Scientist: The target is the sulfur carrier protein ThiS from Actinomycetes, with this sequence: MNITLNGTQHAVSDGASITTLVSQITGRPLAANGQATDGQKLGVAVAHNSEVVPRSQWYVTALAEGDDVELVTAVQGG

The starting minibinder is: PIELSDEKLDAFLNLVLIVEAKLPNPFEKFVSVVKLYNVTKEDVLLGFRQYGNEDEYEEVMEFYEEYLANQ

Computed backbone of the complex, before any changes:
Amino acid sequence: MNITLNGTQHAVSDGASITTLVSQITGRPLAANGQATDGQKLGVAVAHNSEVVPRSQWYVTALAEGDDVELVTAVQGG
Amino acid sequence: PIELSDEKLDAFLNLVLIVEAKLPNPFEKFVSVVKLYNVTKEDVLLGFRQYGNEDEYEEVMEFYEEYLANQ
């Protein structure tokens, strides 16, 4: 199915959640609580259809055809 | 050097997201995040210093100062 990610069309598998999307974009495996399982901090924030979705809610937030997703990532400088 | 906790980093990035994505009712959303996570001005400044999301610096600080003015 297709969503809009940061203003650009993006393909995701049917039945994908926000967790699935973030894992796809970052290339990192995620637990159900939205934490990366590789032992390193994951700096990502997500809005789904104009509403901020807390990390704890990513796993239960299903994506649908034509959804609008905004995503911000941290660049660790320190 | 002091680092943001994981919870404070999440809060910081949510503030940047609200501003960068131009979400509707952005000030209301901004204030909700600040209050929920008890985000201080120092937390915001540290977030920008450590994570380099500088394009939104001025607008985020304007929202934070407006929040403070309404206390």
């Amino acid at each position: 199915m297709n969503i809009t990610l940061n203003g650009t069309q993006h393909a995701v598998s049917d039945g994908a959640s926000i967790t699935t999307l973030v894992s796809q974009i970052t290339g990192r495996p995620l637990a159900a609580n939205g934490q990366a399982t590789d032992g390193q901090k994951l700096g990502v924030a997500v809005a789904h259809n104009s509403e901020v979705v807390p990390r704890s809610q990513w796993y239960v937030t299903a994506l649908a055809e034509g959804d609008d997703v905004e995503l911000v990532t941290a660049v660790q400088g320190g | 050097p002091i680092e943001l906790s994981d919870e404070k980093l999440d809060a910081f990035l949510n503030l940047v997201l609200i501003v960068e994505a131009k979400l509707p009712n952005p000030f209301e959303k901004f204030v909700s995040v600040v209050k929920l996570y008890n985000v201080t001005k120092e937390d915001v400044l540290l977030g920008f210093r450590q994570y380099g999301n500088e394009d939104e610096y001025e607008e985020v600080m304007e929202f934070y100062e407006e929040y403070l003015a309404n206390q």

Colleague: The structures and binding outcomes here are all computed predictions, not measurements.

Scientist: With that binder as the template, what does E20V+N53T do?

Colleague: The pair is disfavored by the calculation. The binder's loop residue N53 hydrogen-bonds to the backbone of target T73, while T53 holds no lasting contact. Position 20, in helix 1, only grazes target V72 either way. Neither substitution can be blamed alone.

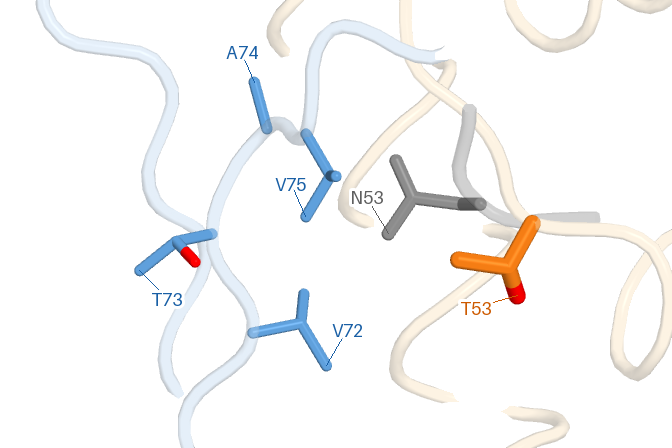
N53T beside target V72, T73, A74 and V75, with the old side chain gray, the new one orange and target residues blue. Here and below, any dashes link polar atoms that lie close in one sampled model; only those that persist from model to model count as bonds in the text.

Scientist: What about L17F, in helix 1?

Colleague: Predicted affinity is far lower. L17 nestles against target A45, V46, A47, E70 and V72. Phenylalanine loses A45 and V46, and the binder's A21 and L23 lose contacts too. The rigid ring probably fits this patch less well than a branched leucine.

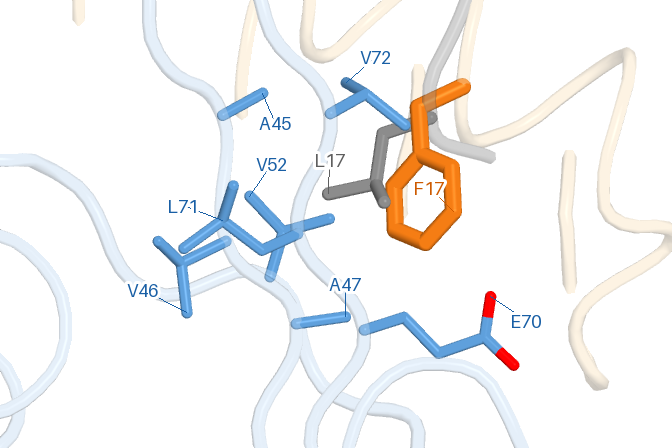
L17F among target A45, V46, A47, E70 and V72.

Scientist: And L13T+E20V?

Colleague: Predicted binding is about the same, so the template stays. In helix 1, T13 keeps leucine's contacts with target G43 and V44 but trades A74 for A45 and V72. V20 now rests on V72 as well. Gains and losses may cancel.

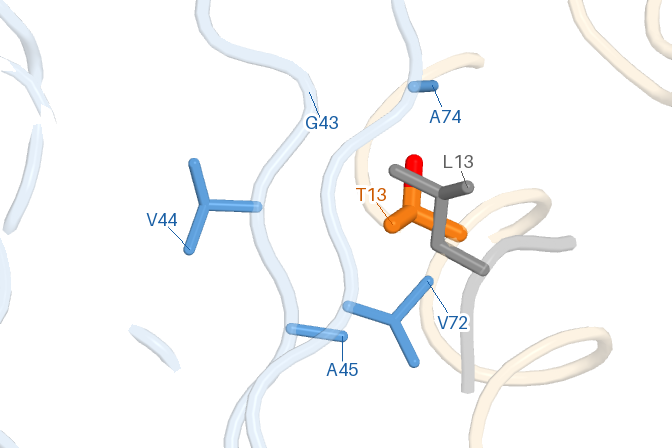
L13T near target G43, V44, A45, V72 and A74.

Scientist: How does P24S fare?

Colleague: The calculation is indifferent. The loop proline lies against target S50, which serine only brushes. The binder's K29 gains a hydrogen bond to the S50 backbone, while its Q50 and N53 lose theirs to the target. So the N53 bond seems dispensable.

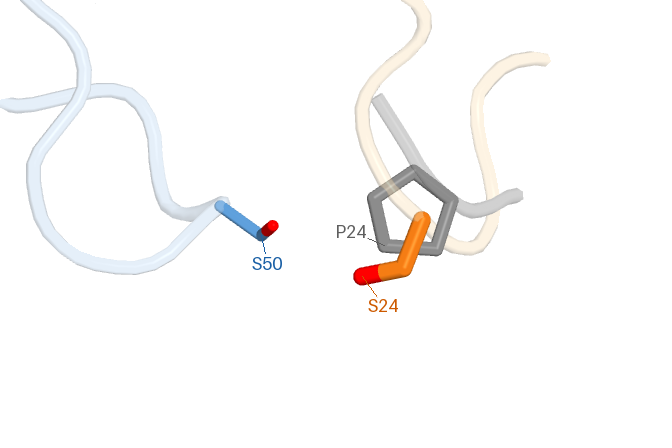
P24S beside target S50.

Scientist: What happens with V16P+A21P?

Colleague: That is a much poorer predicted binder. V16 had no stable target contact and A21 touched target E70, but the variant cannot be placed reliably at all. Proline lacks the backbone NH that helices use for hydrogen bonding, so two of them may distort helix 1.

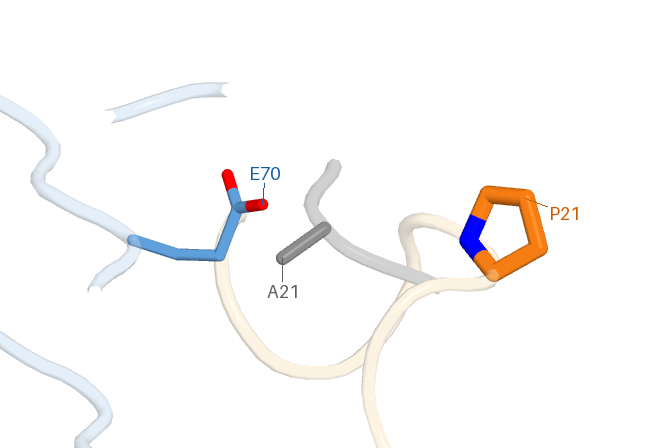
A21P near target E70, with the variant laid onto the earlier design's pose.

Scientist: What does L13M do?

Colleague: It leaves predicted affinity essentially level. Methionine keeps target G43, V44 and A74 and also reaches V72 and T73, while the binder's N53 loses its hydrogen bond. The wider reach brings no evident benefit.

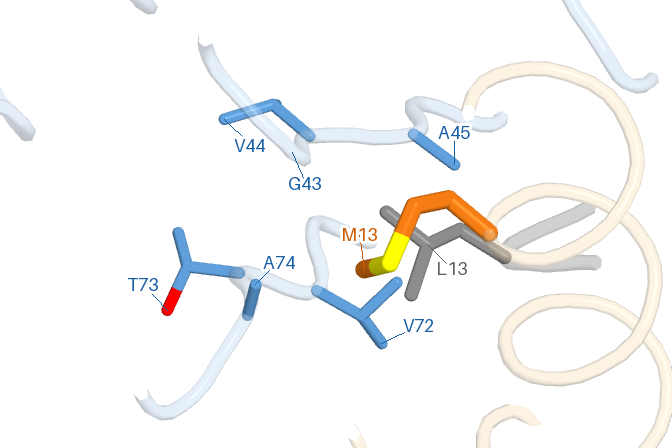
L13M with target G43, V44, V72, T73 and A74.

Scientist: And D6S, early in helix 1?

Colleague: It is neither favored nor disfavored by the calculation. D6 forms a salt bridge with target K41, which serine hardly reaches, and the binder's L9 slips off K41 too. That charge pair apparently adds little.

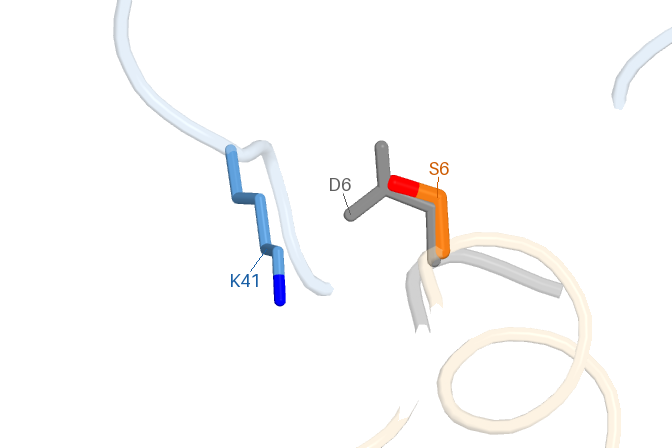
D6S beside target K41.

Scientist: What comes of I2P+A21K?

Colleague: Predicted affinity is higher, and this becomes the template. Position 2, in the opening loop, makes no persistent target contact before or after. Where A21 simply touched target E70, K21 forms a salt bridge with it, hydrogen-bonds to target N6 and leans on V72. The binder's L17 also picks up target L71. A long, positive side chain plausibly suits this acidic spot, though the step does not separate the two substitutions.

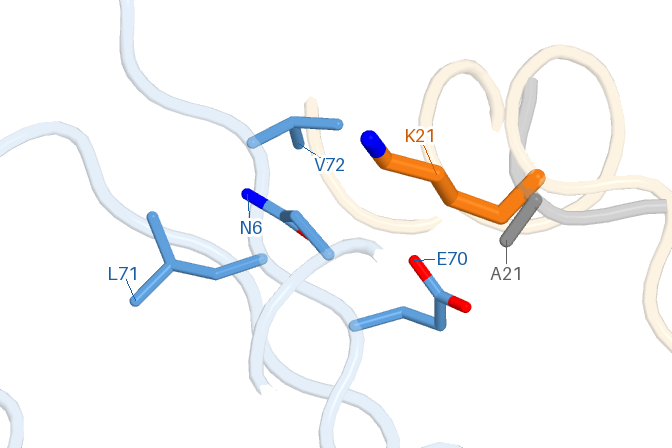
A21K with target N6, E70, L71 and V72.

Scientist: What about D6Q on that template?

Colleague: The calculation favors it, so it is carried forward. Glutamine gives up the salt bridge but lies along target K41 and hydrogen-bonds to the backbone of target L42. The binder's L9 also gains target G43. Since serine made no difference, the benefit probably comes from glutamine's reach and amide group rather than from removing the charge.

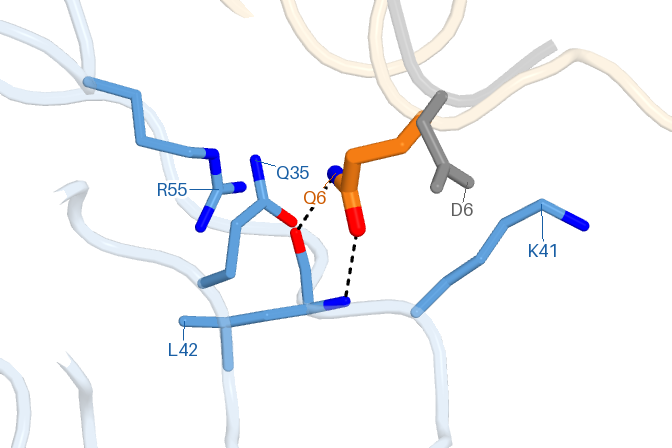
D6Q near target Q35, K41, L42 and R55.

Scientist: How does L4I+Q50A compare?

Colleague: It is a poorer predicted binder. In the opening loop, I4 keeps leucine's backbone hydrogen bond to target K41, but the binder's L9 loses touch with that lysine. In helix 3, Q50 had a backbone hydrogen bond to target G77, whereas A50 only skims V75 and Q76. Alanine could make the same bond, so any effect is probably indirect, and either substitution could be responsible.

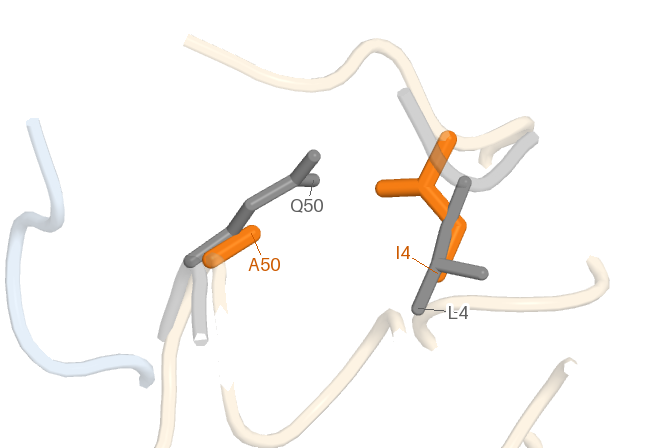
Q50A and L4I, with no target residue close enough to be drawn.

Scientist: And D10A?

Colleague: Predicted affinity drops. D10, in helix 1, forms a salt bridge with target R55, and alanine makes only glancing contact. With no other contact changing, this charge pair appears to matter.

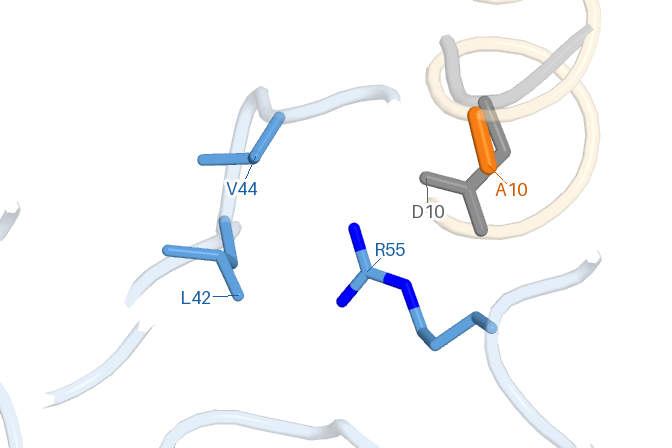
D10A near target L42, V44 and R55.

Scientist: What does E3P do in the opening loop?

Colleague: Predicted binding hardly moves, and the template keeps E3. Proline gives up a salt bridge to target K41 and scarcely touches it. As at position 6, pairing an acid with that lysine looks optional.

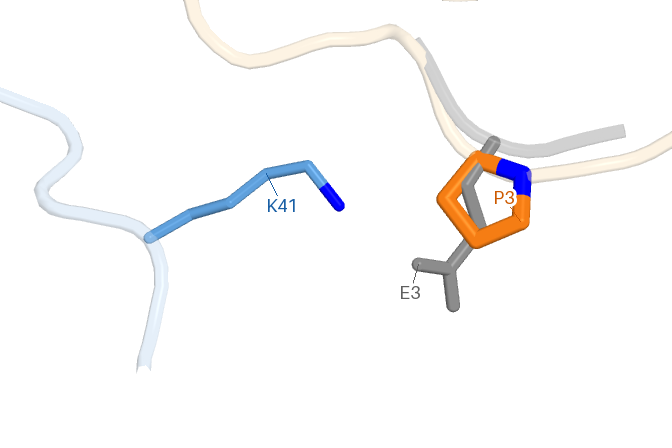
E3P beside target K41.

Scientist: What about N53F?

Colleague: This is a better predicted binder and becomes the template. By now N53 has no consistent target contact, whereas phenylalanine settles on target V72. The binder's Y51 loses its backbone hydrogen bond to target V75, but covering a nonpolar surface plausibly outweighs that. The smaller threonine, tried with E20V, made no such contact.

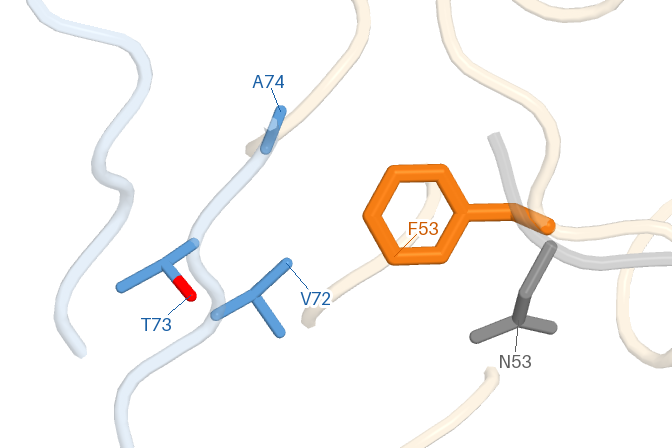
N53F with target V72, T73 and A74.

Scientist: And K21D?

Colleague: The calculation disfavors it. The salt bridge to target E70 and the hydrogen bond to target N6 disappear, and aspartate puts a negative charge beside E70. The binder's L17 also loses target L71. This supports the idea that position 21 benefits from a positive charge.

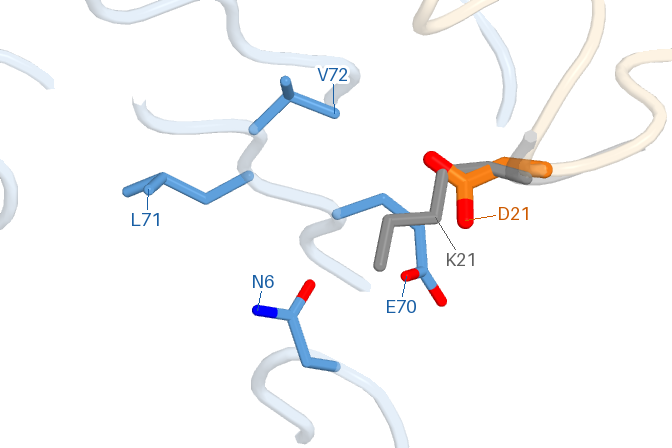
K21D near target N6, E70, L71 and V72.

Scientist: How does L9Y+E20Y fare?

Colleague: Predicted affinity is lower. In helix 1, Y9 adds target L42 and A74 to leucine's K41 and G43, while Y20 still only grazes target V72. Meanwhile the binder's Y51 loses A74, and its L17 loses target L71. Y9 may crowd Y51 aside, but the effect of Y20 cannot be separated out.

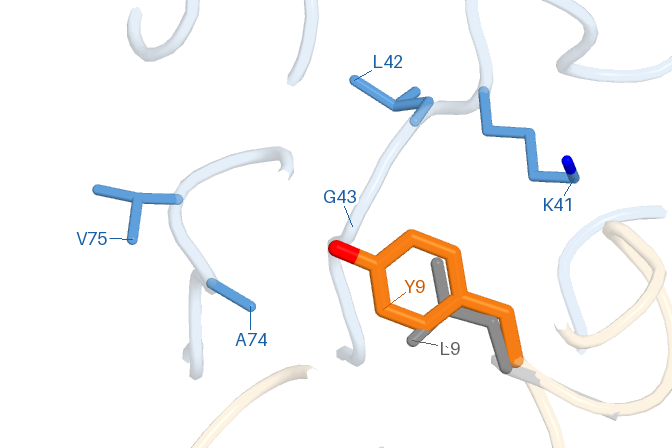
L9Y with target K41, L42, G43, A74 and V75.

Scientist: What about L9N by itself?

Colleague: It makes a poorer predicted binder. Leucine covers target K41 and G43, while asparagine loses G43 and hardly meets K41. A short polar group is probably a poor replacement for that nonpolar contact.

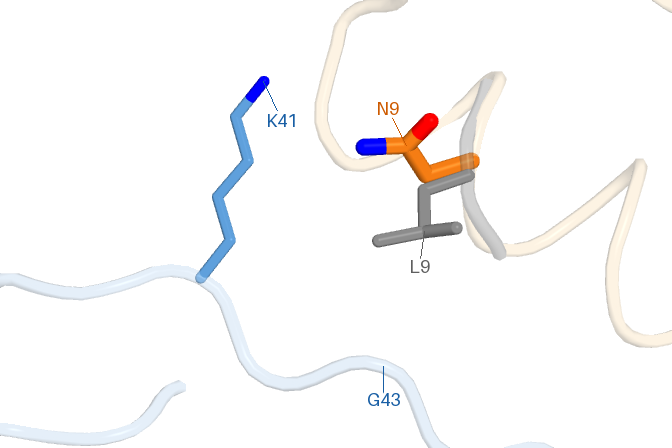
L9N beside target K41 and G43.

Scientist: And L13A?

Colleague: Predicted affinity is about unchanged. Leucine's packing against target G43, V44 and A74 gives way to faint contacts with V44, A45 and V72. The contacts do not explain why this costs so little, but threonine and methionine were also tolerated.

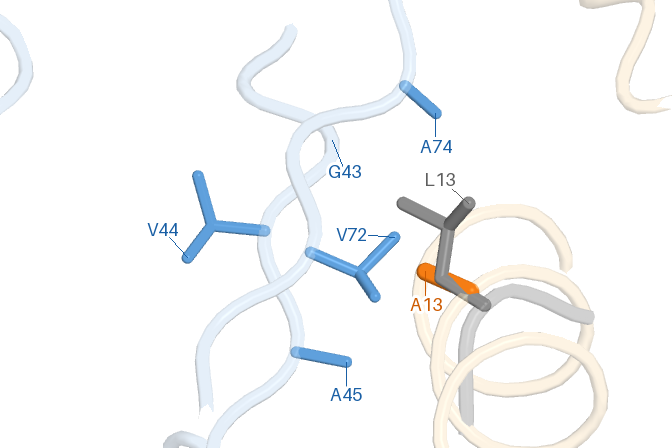
L13A among target G43, V44, A45, V72 and A74.

Scientist: What happens with L13A+L45E?

Colleague: The calculation shows no clear preference, so the template stays. A13 makes the same faint contacts, and the binder's position 45, in helix 3, stays clear of the target as either residue. The binder's K29 loses its salt bridge to target E51, while its N14 and K21 gain target A45 and V72, respectively.

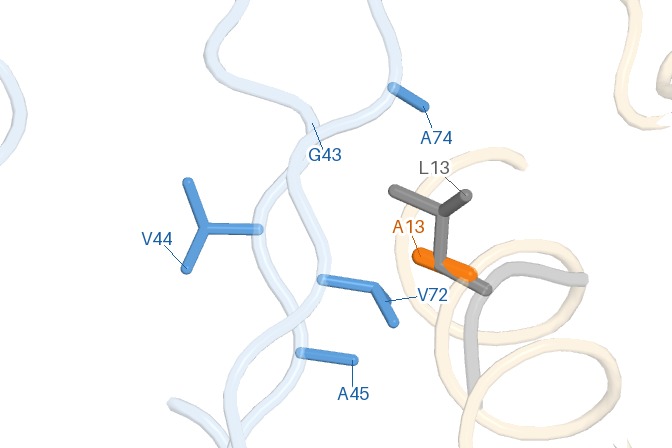
L13A, from the paired substitution, near target G43, V44, A45, V72 and A74.

Scientist: Which design comes out best overall?

Colleague: The one carrying I2P+D6Q+A21K+N53F, a far better predicted binder than the start, with a confidently modelled interface: PPELSQEKLDAFLNLVLIVEKKLPNPFEKFVSVVKLYNVTKEDVLLGFRQYGFEDEYEEVMEFYEEYLANQ

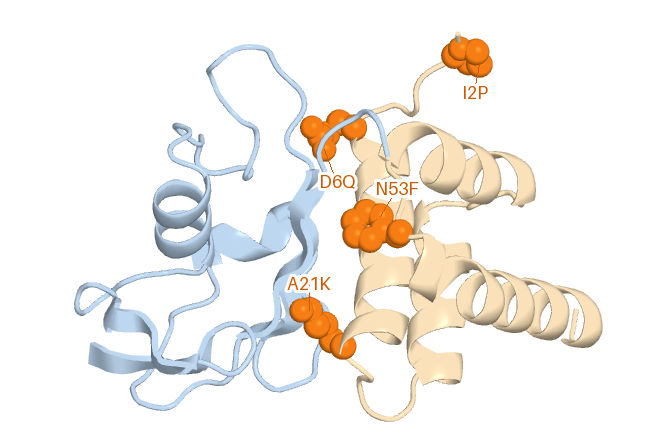
The final complex, with the target pale blue, the binder pale orange and side chains that differ from the start as orange spheres.

Scientist: So what does ThiS want from a binder?

Colleague: The predictions favor an intact helix 1 lying across the target's strands. On the binder, they favor leucine at 17 against target A45 to A47 and V72, leucine at 9 against K41 and G43, and phenylalanine at 53 over V72. Around those, they favor glutamine at 6 reaching the L42 backbone, an acid at 10 facing R55, and lysine at 21 facing E70 and N6.

Binder positions 3, 13 and 24 tolerate the substitutions tried, and salt bridges to target K41 appear expendable. The predictions argue against phenylalanine at 17, asparagine at 9, removing the acid at 10, placing an acid at 21, and putting prolines at 16 and 21 together.